# Designing a minibinder against HNS binding protein

The target is HNS binding protein.

Target sequence: MFKDDLLKEVLYEAFKTPFKLQSDFAREFAQEVAALASMGYISTYEGPQQFGNKWRVTGIGLDKLRKLGML

Starting binder sequence: GLPVDQEKLARLSPEIREIVERAVATDDERTFGRLAAQAIIMLERDQHRAEAEGDNAAARKFNANEPFVFAVTAAFFEQQERRRRRRAGLQ

Every structure here is modeled, and every effect on binding is a prediction rather than a measurement.

## Helix 4 beside the target's P18

The first variant makes the substitution F70H in helix 4 of the binder, and predicted binding is stronger than for the starting design. The phenylalanine lies against the target's loop residues P18, R56 and V57, whereas the smaller, more polar histidine keeps only P18. Further along the helix, the binder's N56 and A59 come to rest on the target's P48, and its N63 trades a contact with the target's G47 for a hydrogen bond to R56. The benefit may therefore come from the way the helix settles around a smaller ring. This variant becomes the incumbent, the best design so far and the basis for further changes.

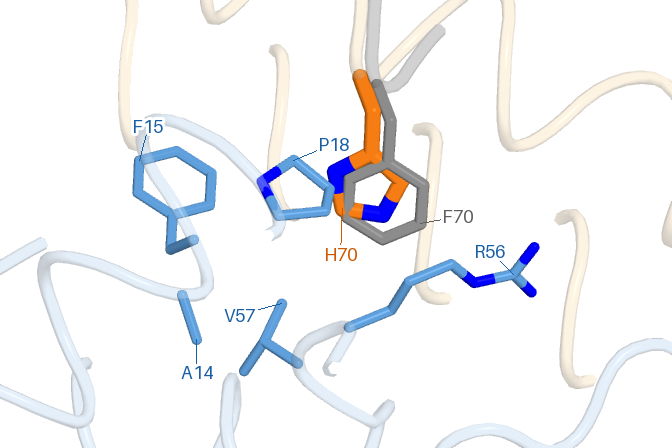
Close-up of F70H, with the old side chain in gray, the new one in orange and target residues, including P18, R56 and V57, in blue. These views use one predicted model apiece and draw its polar contacts as dashes; the text goes by what most predictions agree on, which may be fewer bonds.

## Around the target's R66, P48 and R56

Q38E, in binder helix 3, is predicted to diminish binding. Both the glutamine and the glutamate only graze the target's R66. An acid near an arginine might seem attractive, but no salt bridge forms, and the contacts do not explain the loss. Q38 stays.

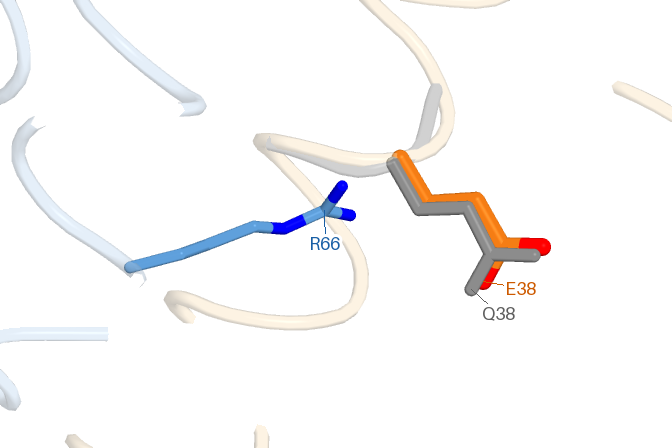
The binder's Q38E substitution beside the target's R66.

With A59N in helix 4, the binder is predicted to bind far worse. The asparagine touches the target's P48 just as the alanine does, but its neighbors rearrange. The binder's N56 leaves P48, and its N63 gives up the hydrogen bond to the target's R56 in favor of the target's Q50 and E46 backbone. The binder's H70 also gains contact with R56. The larger, polar side chain plausibly disturbs a close fit against this loop, at a cost the new hydrogen bonds do not repay. The incumbent keeps A59.

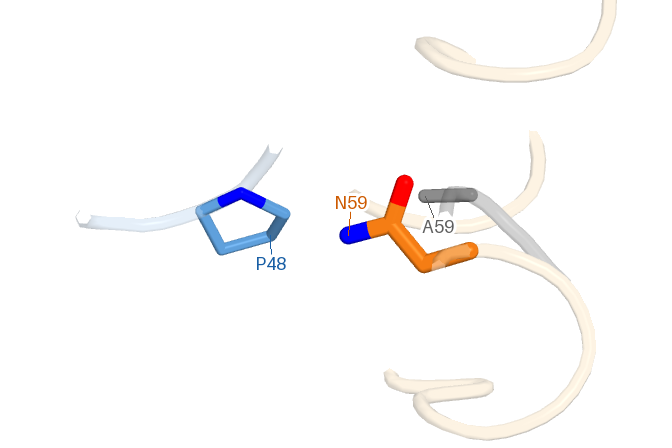
The binder's A59N substitution beside the target's P48.

The next variant pairs N56Y with E66L, both in helix 4, and it scores above the incumbent. The tyrosine keeps the asparagine's contact with the target's P48 while offering an aromatic face, a common partner for a proline ring. The leucine replaces a salt bridge to the target's R56 with nonpolar packing on the same residue. Elsewhere, the binder's I40 gains contact with the target's F15, the binder's Q47 and N63 hydrogen-bond to the backbone of the target's E46, and the binder's A59 leaves P48. Either substitution could account for the gain, but the salt bridge is evidently dispensable in this setting. Both are carried forward.

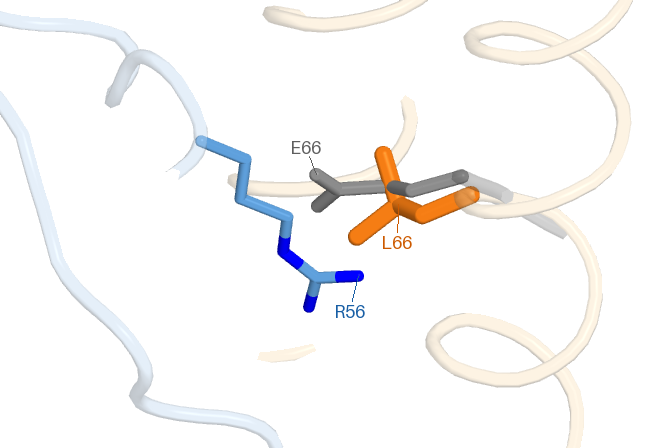
The binder's E66L substitution beside the target's R56.

A57E, also in helix 4, leaves predicted binding about the same. Neither the alanine nor the glutamate makes lasting contact with the target, which probably explains why the added charge matters so little. The substitution is not kept.

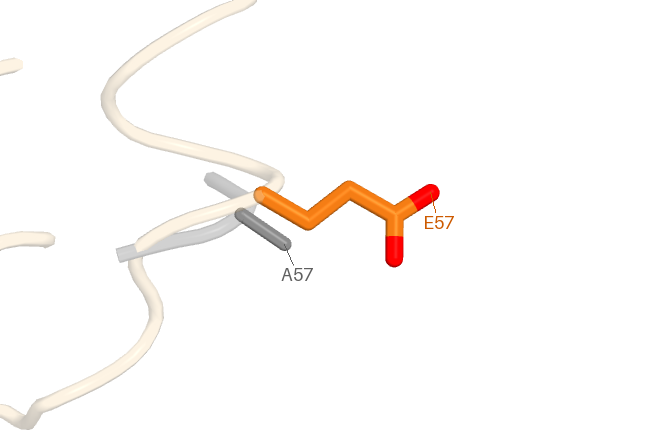
The binder's A57E substitution, with no target residue near enough to be drawn.

## Helix 3 against the target's G59 and L62

A37K and E44R together change helix 3, and the variant is far less likely to bind, by the model. In the incumbent, the binder's A37 sits against the target's L62, and its E44 accepts a hydrogen bond from the backbone of the target's G59. The variant cannot be placed reliably on the target, so its contacts are unknown. A long, charged lysine may not fit where a methyl group meets a leucine, and an arginine side chain cannot stand in as a hydrogen-bond acceptor. Either change could be responsible, and both are dropped.

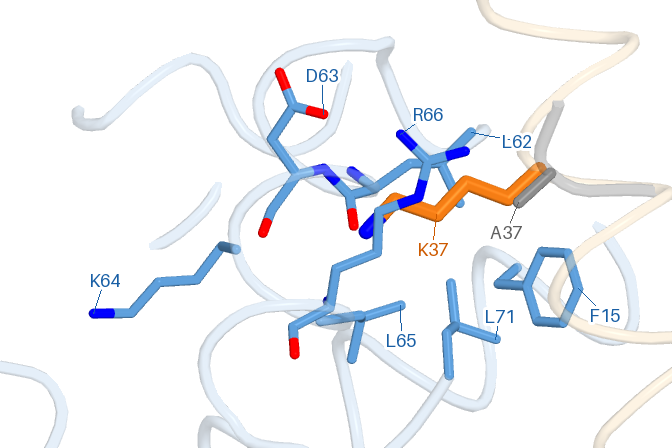
A37K, with the variant laid onto the earlier design's pose, among target residues including F15, L62, R66 and L71.

The helix 3 substitution I41F scores about level with the incumbent. The isoleucine rests on the target's L62, while the phenylalanine lies against G59. The binder's A37 also changes partners, moving from the target's L62 to F15 and L71. One arrangement of nonpolar contacts seems to be exchanged for another of similar worth, and I41 is retained.

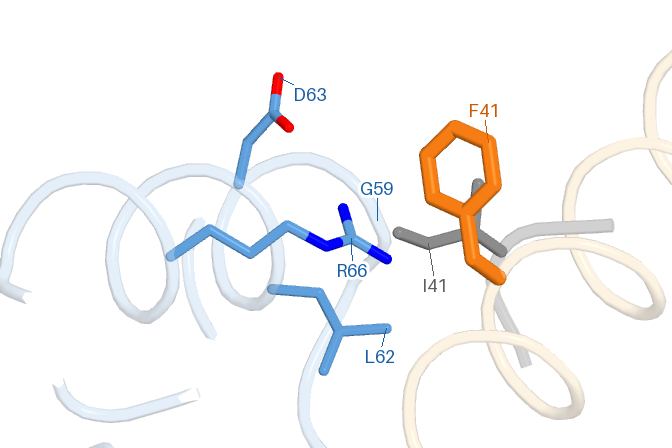
The binder's I41F substitution with the target's G59, L62, D63 and R66.

## Near the target's F15, K16 and T17

When A74E is introduced in helix 4, predicted binding is much weaker. The alanine touches the target's T17, and its backbone forms a hydrogen bond with the backbone of the target's K16. The glutamate keeps the T17 contact but loses that bond. More distant contacts go too: the hydrogen bonds from the binder's Q47 and N63 to the target's E46 backbone and R56, respectively, and the packing of the binder's E51 against the target's Y45. Backbones must come close to bond, so a larger, charged side chain may hold them apart and shift the whole binder. A74 stays.

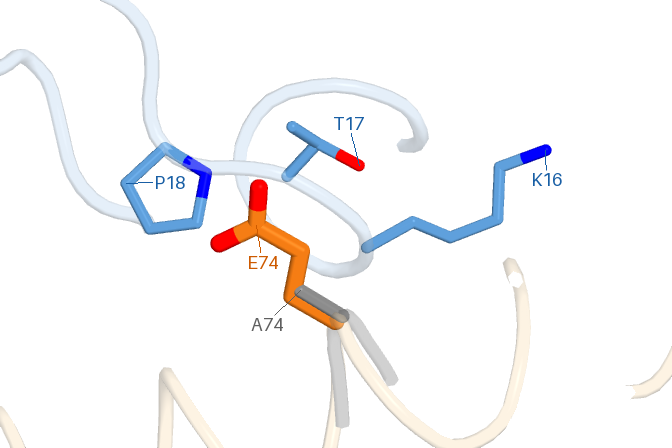
The binder's A74E substitution with the target's K16, T17 and P18.

A variant combining A37L and E51L in helix 3 scores far below the incumbent. Before the change, the binder's A37 meets the target's L62, while its E51 hydrogen-bonds to the target's Y45 and lies against Y45 and P48. Afterward, the model finds no dependable arrangement of the complex. Leucine cannot make the hydrogen bond at position 51, and it may be too bulky at position 37. Both variants that enlarge A37 lose a well-defined binding mode, which suggests limited room there, although each carries a second substitution. Neither leucine is kept.

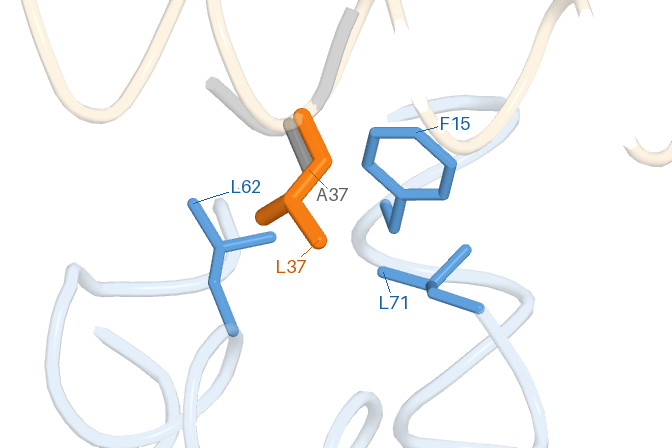
The binder's A37L substitution with the target's F15, L62 and L71.

## The target's loop from Y45 to P48

P67K, in helix 4, is predicted to boost binding. The proline only brushes the target's R56, whereas the lysine reaches the target's E46, lies along it and forms a salt bridge. In exchange, the binder's N63 loses its hydrogen bond to the E46 backbone, and its L66 loses contact with the target's R56. The new charge pair is a likely source of the gain. Removing a proline, which lacks the backbone NH needed for regular helical hydrogen bonding, may also help. K67 becomes part of the incumbent.

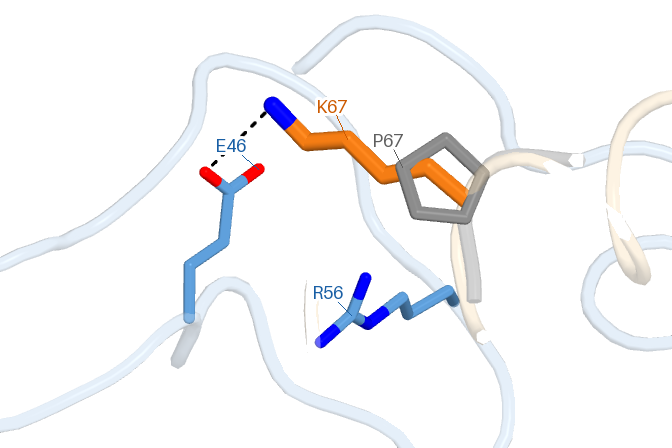
The binder's P67K substitution with the target's E46 and R56.

One helical turn away, N63H makes little difference to predicted binding. The histidine preserves the asparagine's packing against the target's E46 but not its hydrogen bond to the target's R56. That arginine instead forms a salt bridge with the binder's E44, which may offset the loss. The incumbent keeps N63.

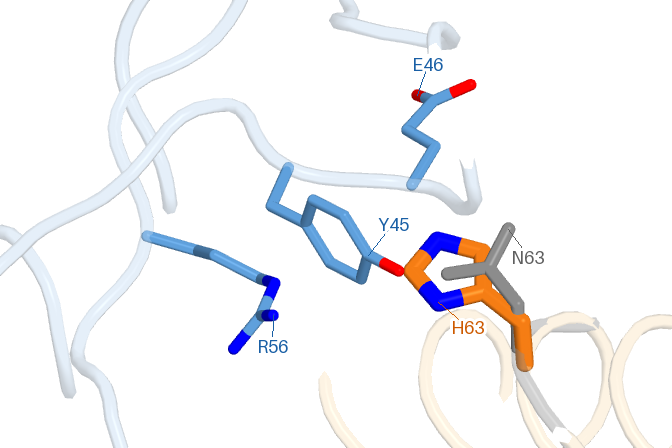
The binder's N63H substitution with the target's Y45, E46 and R56.

With E51Q in helix 3 and F77L in helix 4, the binder is predicted to bind worse. The glutamine retains the hydrogen bond to the target's Y45 and the contact with P48, though it no longer packs against Y45. At position 77, the phenylalanine covers the target's F15 and K16, but the leucine reaches only K16. Nearby, the binder's T73 loses contact with K16, and its A74 loses the backbone hydrogen bond to that residue. The binder's L66 does regain the target's R56. Loosening around F15 and K16 is a plausible cause, but this variant cannot separate the two substitutions, and neither is adopted.

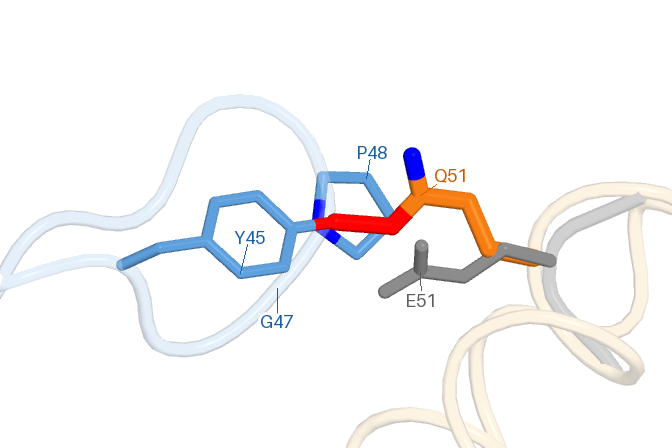
The binder's E51Q substitution with the target's Y45, G47 and P48.

Y56F removes a hydroxyl group from helix 4 of the binder, and predicted binding is essentially unchanged. Both rings rest on the target's P48, which suggests that the contact relies on the ring and has little need of the hydroxyl. Y56 remains.

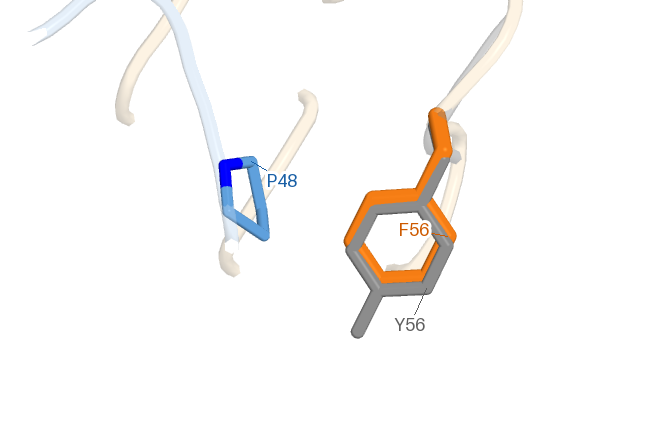
The binder's Y56F substitution beside the target's P48.

## Along helix 3, facing the target's Y12, Y45 and G59

The helix 3 pair G33N and A36V is about as likely to bind as the incumbent, by the model. The glycine scarcely reaches the target's F15 and L71, while the asparagine packs against both and hydrogen-bonds to the target's Y12. The valine keeps the alanine's contact with F15. The binder's E29 also gains a hydrogen bond to Y12, but its R34 leaves L71 and its I40 leaves F15. The new contacts appear to come at the expense of existing ones, and the pair is not carried forward.

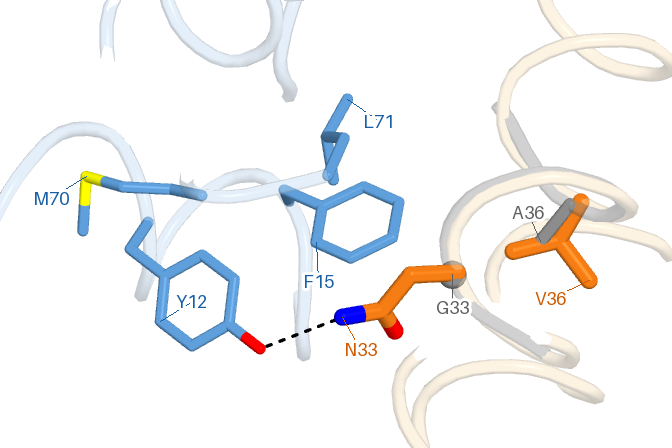
The binder's G33N and A36V substitutions with the target's Y12, F15, M70 and L71.

E51S, further along helix 3, has no appreciable effect on predicted binding. The serine still touches the target's P48 but gives up both the hydrogen bond and the packing that the glutamate makes with the target's Y45. Those contacts seem to add little, perhaps because water competes well for the polar groups involved. The result also hints that the earlier losses with E51L and E51Q owe more to their partner substitutions, though serine is an imperfect guide to either residue. The incumbent keeps E51.

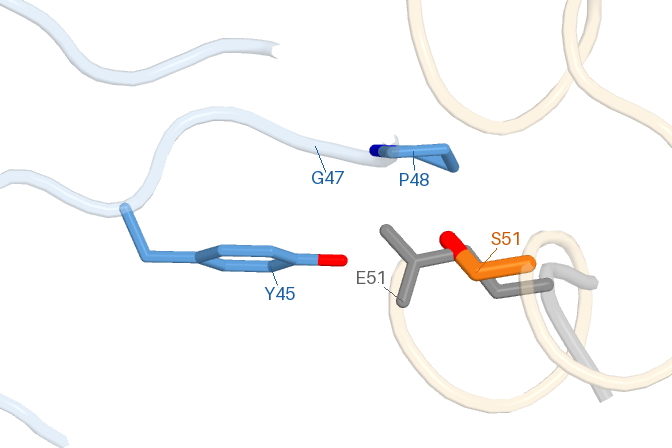
The binder's E51S substitution with the target's Y45, G47 and P48.

Combining E44Q in helix 3 with F77L in helix 4 gives weaker predicted binding. The glutamine keeps the glutamate's hydrogen bond to the backbone of the target's G59, adds one to the backbone of V57 and touches T58. The binder's L66 regains the target's R56. As before, however, L77 holds the target's K16 without reaching F15, and the binder's T73 loses K16. Both variants containing F77L share these losses and score below the incumbent, so that substitution is the likelier cause, although it is never tested alone. Neither change is kept.

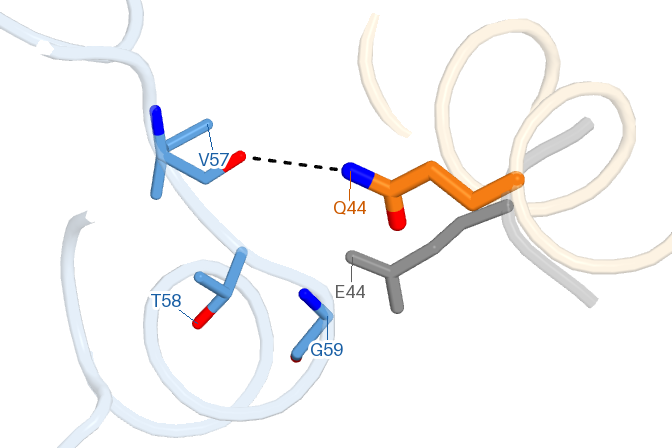
The binder's E44Q substitution with the target's V57, T58 and G59.

## The interface as a whole

The best design carries F70H, N56Y, E66L and P67K, all in helix 4. It is predicted to bind far better than the starting design, and its interface is modeled with confidence.

Final binder sequence: GLPVDQEKLARLSPEIREIVERAVATDDERTFGRLAAQAIIMLERDQHRAEAEGDYAAARKFNANLKFVHAVTAAFFEQQERRRRRRAGLQ

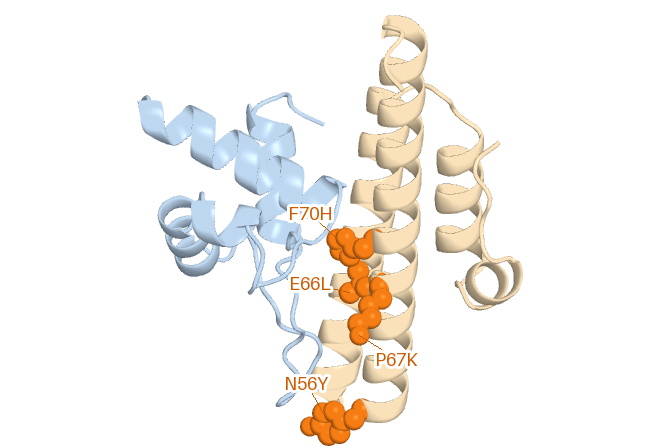
The whole final complex, with the target in pale blue, the binder in pale orange and the side chains that differ from the start as orange spheres.

On the target's nonpolar patch of F15, L62 and L71, the predictions favor close packing by the binder's R34, A36, A37, I40 and I41, joined from helix 4 by T73 and F77. Position 41 accepts either isoleucine or phenylalanine, while position 77 appears to prefer an aromatic ring to leucine. Alanine suits position 74, where the binder's backbone bonds to that of the target's K16. At position 44, a hydrogen-bond acceptor matches the backbone of the target's G59.

Along the target's loops, the predictions favor histidine over phenylalanine at binder position 70, beside P18, and lysine at position 67, paired with E46. They also favor an aromatic ring at binder position 56, against P48, together with leucine at 66, although the shares of those two are unresolved. The binder's Q47, E51 and N63 supply polar contacts, with serine tolerated at 51 and histidine at 63.

The changes to avoid, by the model, are those that put larger side chains where a binder alanine sits close to the target: asparagine at 59, glutamate at 74, and probably lysine or leucine at 37. Glutamate at 38 is also disfavored, despite the target arginine nearby.